# Designing a nanobody against a Corallococcus carrier domain

This site mixes greasy helical side chains with acidic ones, beside a loop with exposed backbone. A binder has to cover the nonpolar surface while finding partners for the polar groups it takes out of water.

The target is a carrier domain-containing protein from Corallococcus llansteffanensis: MMRPELRNTVIDEVMKRVRAGMAAPPDDGAELASLGIDSMDIITILTNLEKRAGLDFDRIVGLTPPKTLEDLLTMVEGACA

The starting binder is a 118-residue nanobody (VHH): QVQLVESGGGLVRPGGSLRLSCAASGSIDNIFLMGWYRQAPGKQRELVARIIIPPYIKYADSVKGRFTISRDNAKNAVYLQMNSLKPEDTAVYYCNAYVLLFIFRSYWGQGTQVTVSS

Modelled complex:
């Protein structure tokens, strides 16, 4: 179960990069591409999460890129202590 | 596949400077992060510095203010300027790159020796 503060940090980074006009966080099942989030945005999000939440890039080696917000949350939970 | 080749290591006196270079070749279009680790005899390999793009840079506490990492994305090369070198910096320095294509992968160079001695 993901810690609320980590979830909030992930949502904050995602909301910075969603398409214009979105006022509320998306559902966890939302596809990141449909939100306007591309591969470079995903890299930027993970980079900022290393700074803000201690994300360990070595712990994501071997994983597929996240397709949905839920995938991203799961990946980040696994890569943060 | 990505190949990493380090250069620029050598013997230097305390207080001296060295500049390490790492050139990437092969399937380089998907490299998103490059960096340097080091390993002294009998010690674990440790992060020295790594970079995605400025300002997304991380340094080990022991090298902050003395080492500067930079990246030339056009050449897919990364550099480590090492100033005010100390005997404690003696180690083999390894270049590292992270790639995202179908999965997240990492690659390592063969290492280059840095020796700081009187």

All structures and outcomes here come from computation, not experiment. Numbering is sequential along each chain and follows no antibody scheme. Substitutions are always in the binder, and each variant is built on and compared with the reference, the best design so far.

## 1. Y56I/Y98A/L101I

Y56I/Y98A/L101I seems to hurt predicted binding badly. In the reference, Y56 in CDR2 rests on target T47, and Y98 in CDR3 covers target F57 and V61 while hydrogen bonding to target D58. L101 has no lasting contact. The variant cannot be placed reliably on the target. Alanine at 98 removes both ring and hydroxyl, a plausible cause, though the substitutions are not tested separately.

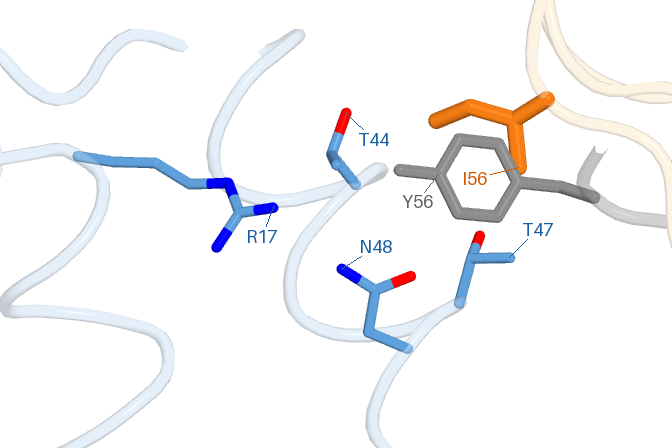
Y56I near target T44, T47 and N48, with the old side chain gray, the new one orange and target residues blue. Throughout, dashed lines are the polar contacts of just the one model drawn; the text follows the consensus of the predictions, so the two can differ.

## 2. I57T/L101G/S106K

I57T/L101G/S106K likely favors complex formation. In CDR3, S106 only grazed target V61, whereas the long, positive K106 forms a salt bridge with target D58. G101 brushes target P65, and binder F104 gains contact with target T64 and P65. Position 57 in CDR2 stays out of contact. The charge pair is the clearest explanation, although glycine may also let the loop settle. All three substitutions enter the reference.

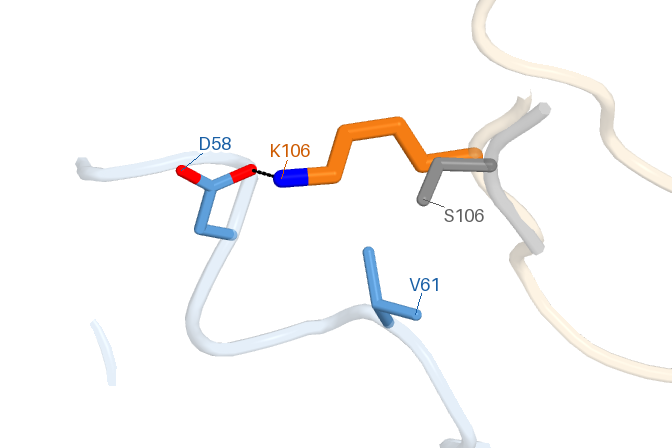
S106K beside target D58 and V61.

## 3. L100F/G101Y

With L100F/G101Y, interaction with the target is predicted to be disfavored. L100 in CDR3 lies against target I43 and P65, and phenylalanine extends this to target S39 and I42. Y101, like the glycine before it, hardly reaches target P65. The wider contact does not explain the decline; two added rings may restrict the loop.

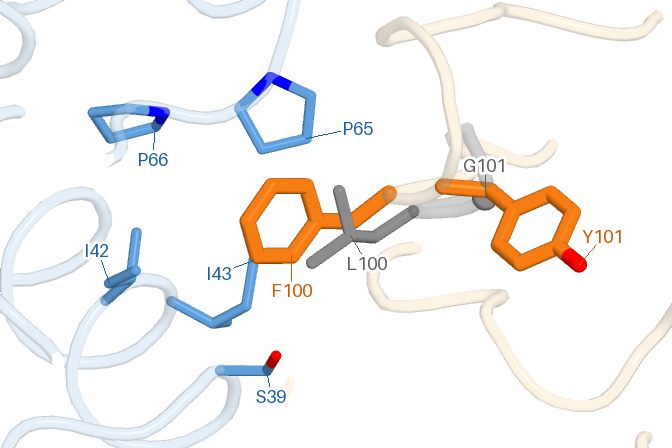
L100F and G101Y near target S39, I42, I43 and P65.

## 4. F32V/Y56G/K106I

Predicted binding of F32V/Y56G/K106I is much weaker than that of the reference. F32 in CDR1 spans target I43 and F57, while the smaller valine meets target M40 and I43 and loses F57. G56 gives up the tyrosine's contacts with target T47 and K51. I106 trades the salt bridge to target D58 for contact with target V61. Any of these losses could contribute.

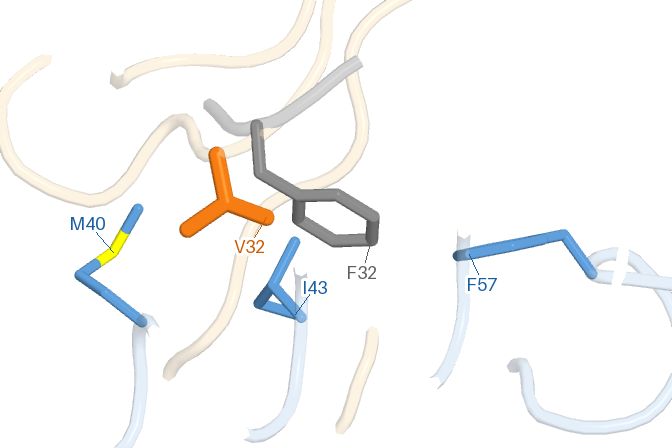
F32V with target M40, I43 and F57.

## 5. Y98F/F104P/R105Y

One would expect Y98F/F104P/R105Y to bind far more weakly than the reference. No dependable bound structure emerges. In the reference, the F104 ring nestles among target L46, I60, T64, P65 and M75, and its backbone hydrogen bonds to the backbone of target G62 and L63. Proline lacks both that ring and an amide hydrogen, and F98 lacks the hydroxyl for target D58. R105 had only skimmed target V61, so the other two changes are likelier causes.

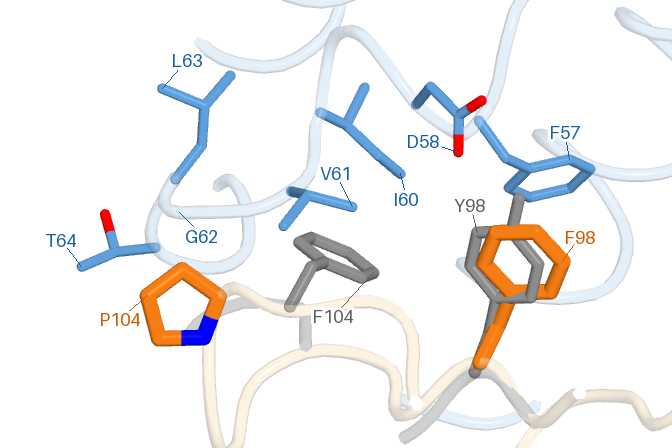
F104P and Y98F laid onto the earlier design's pose, near target F57, D58 and I60 through T64.

## 6. R50H/F102W/K106Y

R50H/F102W/K106Y appears to weaken modelled binding sharply. Binder R50 in CDR2 forms a salt bridge with target E50, which the shorter, mostly neutral histidine reduces to a hydrogen bond. Y106 leaves target D58 for V61, and W102 remains marginal at target T64 and P65. Binder K58 now pairs with target E50, but this apparently cannot offset losing the original charge pairs.

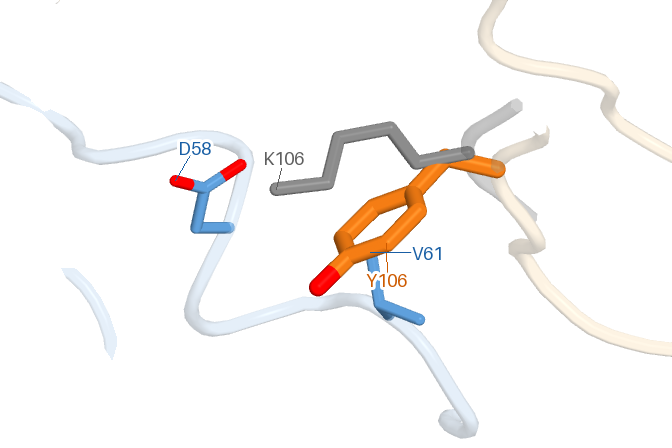
K106Y beside target D58 and V61.

## 7. F32I/Y98D/F104M

F32I/Y98D/F104M likely disfavors complex formation strongly. Its position on the target is too uncertain to read contacts from. It removes the rings that met target I43 and F57 (F32), F57 and V61 (Y98), and the hollow around L46 and M75 (F104). Aspartate at 98 could also repel target D58.

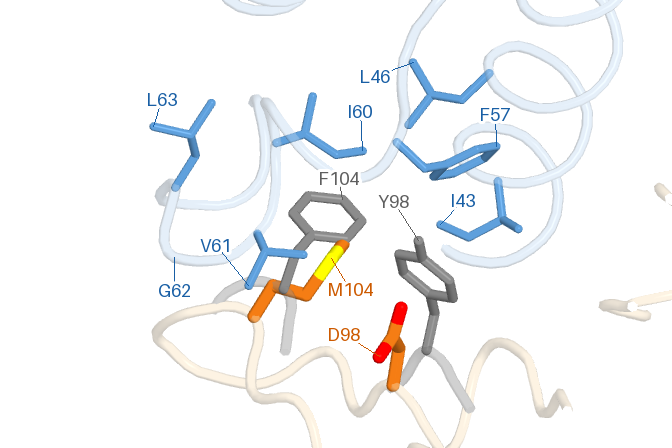
F104M and Y98D with target L46, F57, I60, V61, G62 and L63.

## 8. P54M/F104Y

The P54M/F104Y variant is predicted to interact less favorably. Position 54 in CDR2 just grazes target M40 and T44 with either residue. Y104 keeps the backbone hydrogen bonds but loses target L46 and T64, and binder L100 loses target I43 and P65. The added hydroxyl probably fits this nonpolar hollow poorly and disturbs the surrounding loop.

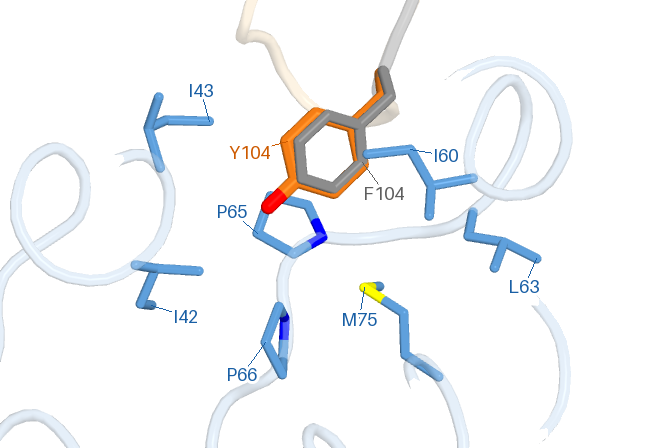
F104Y among target I43, I60, L63, P65 and M75.

## 9. M34R/L100M

For M34R/L100M, predicted binding improves on the reference. M100 keeps leucine's contacts with target I43 and P65 and adds target S39 and I42. Phenylalanine reached the same residues in variant 3, so any advantage may lie in methionine's slim, flexible chain. Position 34 in CDR1 makes no stable contact before or after, though arginine's charge could suit this acidic target. Binder Y56 loses target K51. Both substitutions are carried forward.

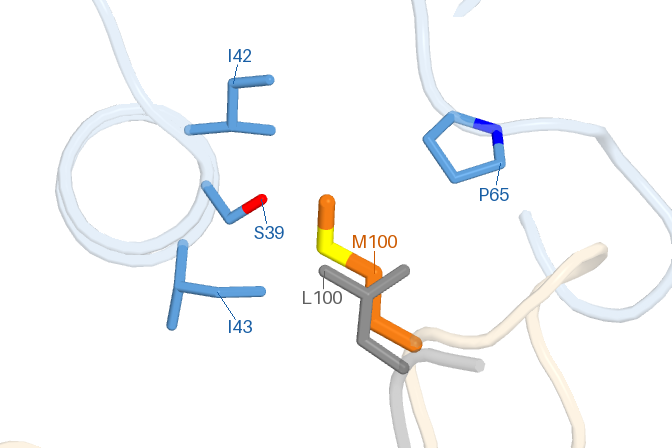
L100M with target S39, I42, I43 and P65.

## 10. F32L/R50P/I52R

F32L/R50P/I52R would be expected to bind much less tightly. L32 retains target F57 but not I43. P50 abandons the salt bridge to target E50, and R52 in CDR2 swaps isoleucine's contact with target T47 for a glancing approach to E50. Binder R34 takes over the acid without rescuing the result. Proline may also distort the strand that carries it.

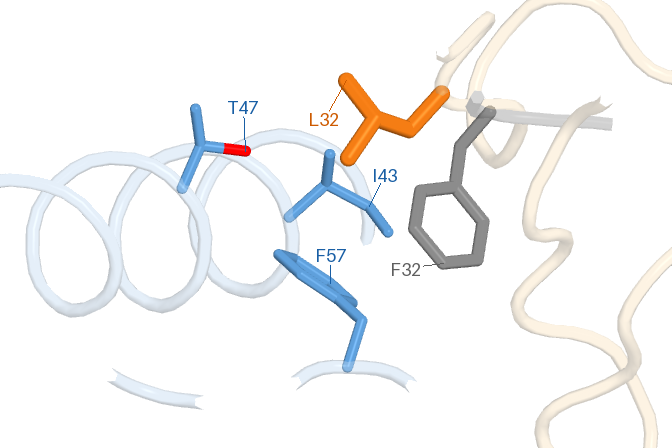
F32L near target I43, T47 and F57.

## 11. L33R/F104L/K106S

L33R/F104L/K106S seems very damaging to predicted binding. R33 in CDR1 keeps leucine's contact with target F57 and adds a salt bridge to target E50, but S106 loses the one to target D58. L104 preserves the backbone hydrogen bonds, yet of phenylalanine's side-chain partners it keeps only target I60. An underfilled hollow and the lost charge pair probably outweigh the gain.

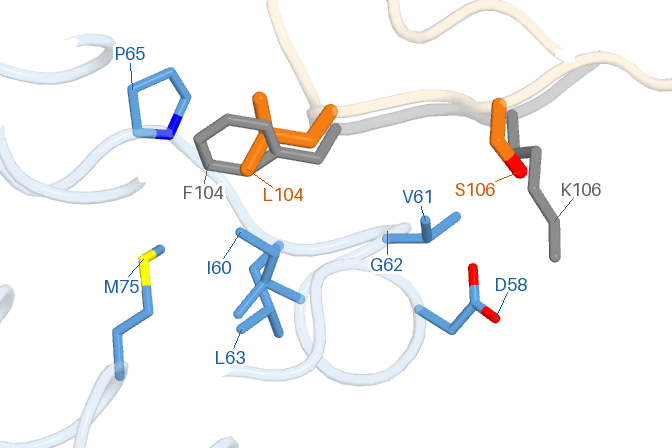
F104L and K106S near target D58, I60, G62, L63 and M75.

## 12. L33Y/R50I/F104L

L33Y/R50I/F104L likely makes complex formation far less favorable. The binder sits differently on the target. Y33 loses target F57, as does binder F32, and I50 leaves target E50 to binder R34. L104 keeps its backbone bonds but lies against target F57, I60 and V61, away from L46 and M75. Leucine again appears a poor replacement for the ring, though the other changes share the suspicion.

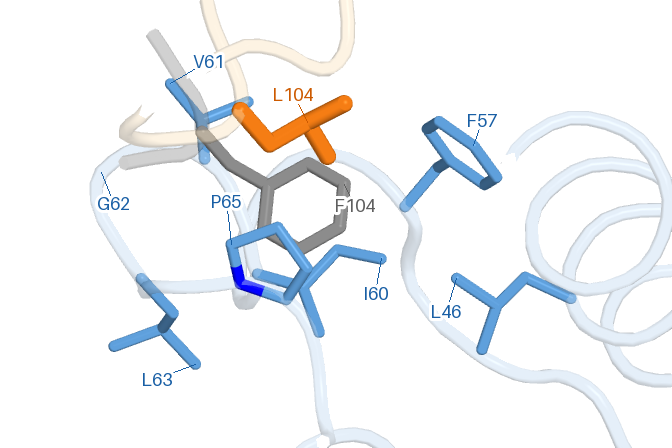
F104L with target L46, F57 and I60 through L63.

## 13. F32L/G101S/I103V

With F32L/G101S/I103V, predicted interaction is about unchanged, and the reference stays. L32 again keeps target F57 and loses I43. S101 brushes target P65 as glycine did, and V103 in CDR3 retains isoleucine's contacts with target G62, L63 and T64. Binder R34 pairs with target E50, with no net benefit. Leucine at 32 thus looks tolerable, which points to R50P or I52R as the trouble in variant 10.

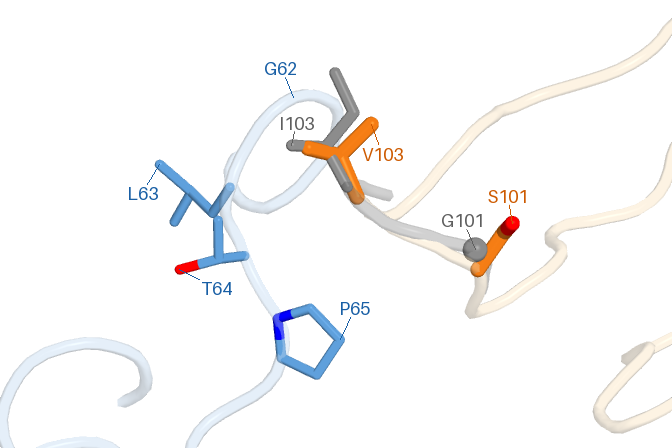
I103V and G101S along target G62, L63, T64 and P65.

## 14. R50A/P54L/M100Y

For R50A/P54L/M100Y, predicted binding falls well below the reference. A50 cannot pair with target E50, and binder R34 steps in once more. L54 loses proline's faint contact with target T44. Y100 meets the same target residues as methionine, but binder F104 loses target T64. Losing R50 is a likely cause, and a ring at 100 may crowd the loop.

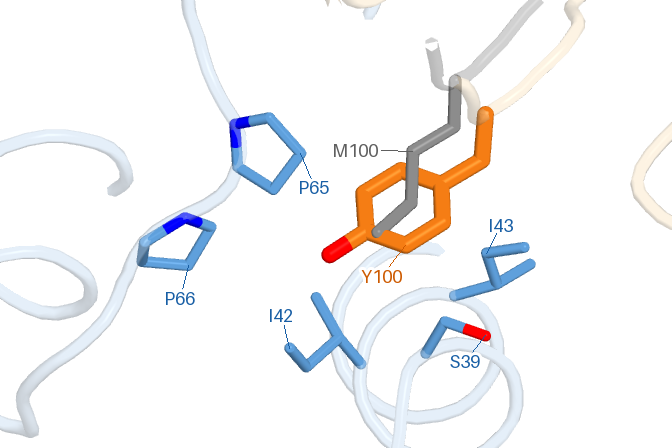
M100Y against target S39, I42, I43 and P65.

## 15. R50N/Y98S/M100G

One would expect R50N/Y98S/M100G to bind far more weakly. The modelling finds no trustworthy placement. Asparagine lacks the charge for target E50, serine is probably too small to cover target F57 and V61, and glycine has no side chain for the patch around target I43 and P65. Their separate effects are unknown.

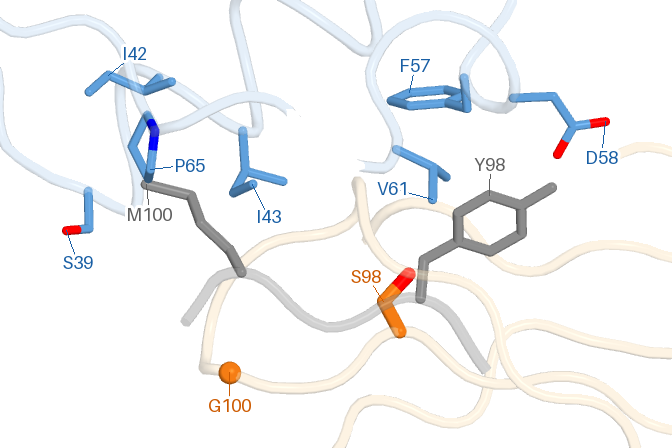
Y98S and M100G laid onto the earlier design's pose, near target I43, F57, D58, V61 and P65.

## 16. L33S/K58L/I103T

L33S/K58L/I103T seems to help predicted binding. S33 still touches target F57, and T103, branched like isoleucine, still follows target G62, L63 and T64. Binder L58 in CDR2 drops lysine's slight contact with target E50. The gains arise nearby: binder N30 reaches target I43, F32 adds target T47, and the I53 backbone hydrogen bonds to T47. A smaller residue at 33 may let CDR1 and CDR2 sit closer to the helix. All three substitutions are kept.

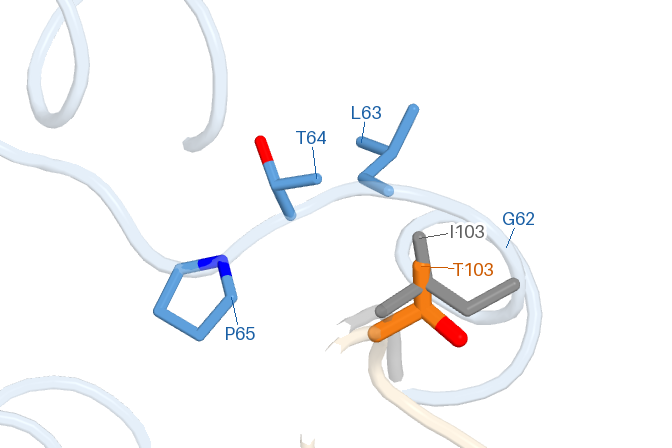
I103T alongside target G62, L63, T64 and P65.

## 17. Y98F/G101P/F104L

Y98F/G101P/F104L likely disfavors complex formation by a wide margin. The complex cannot be modelled with confidence. F98 lacks the hydroxyl that bonded to target D58, leucine at 104 offers less to the hollow around target L46 and M75, and proline stiffens a position that only brushed target P65. Earlier F104L variants could still be placed, suggesting that Y98F or G101P adds to the damage.

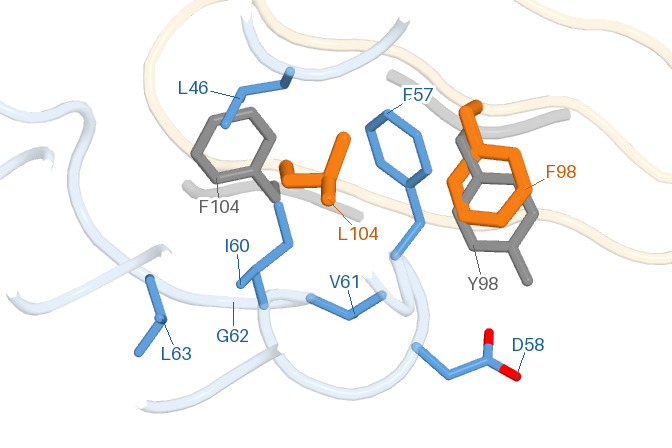
F104L and Y98F near target L46, F57, D58, I60 and V61.

## What the predictions favor

Variant 16 is the best design overall and is predicted to bind far better than the start, with a confidently modelled interface. It carries L33S/M34R/I57T/K58L/L100M/L101G/I103T/S106K.

Final sequence: QVQLVESGGGLVRPGGSLRLSCAASGSIDNIFSRGWYRQAPGKQRELVARIIIPPYTLYADSVKGRFTISRDNAKNAVYLQMNSLKPEDTAVYYCNAYVMGFTFRKYWGQGTQVTVSS

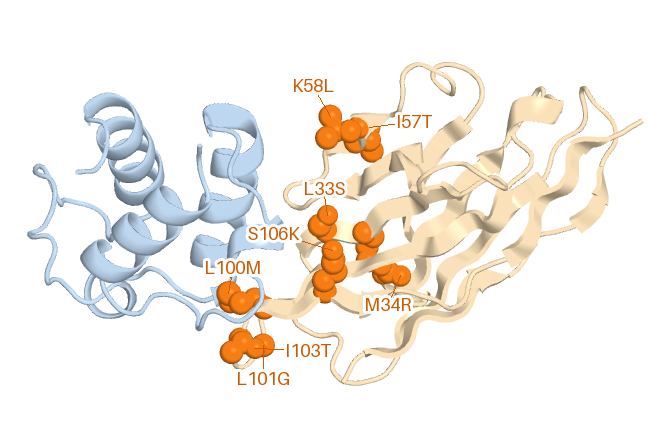
The final complex, with the target pale blue, the binder pale orange and side chains that differ from the start as orange spheres.

The predictions favor an aromatic core in CDR3. Binder F104 fills the hollow at target L46, I60 and M75 while pairing its backbone with target G62 and L63. Binder Y98 supplies a ring for target F57 and V61 and a hydroxyl for target D58. Every variant altering 104 fares worse, and every one altering 98 loses a reliable placement, though none changes either position alone.

Around this core, the models favor positive side chains on both acids: binder R50 for target E50 and binder K106 for target D58. Alternative salt bridges to target E50 never make up for removing R50. Flexible methionine at binder position 100 suits the patch at target I43 and P65, and F32 covers target I43, T47 and F57, although leucine seems tolerable there. Small residues fit at binder positions 33 and 101, and 103 accepts isoleucine, valine or threonine.

The changes to avoid, on these predictions, are replacing Y98 or F104, removing the charge at 50 or 106, and putting an aromatic ring at 100.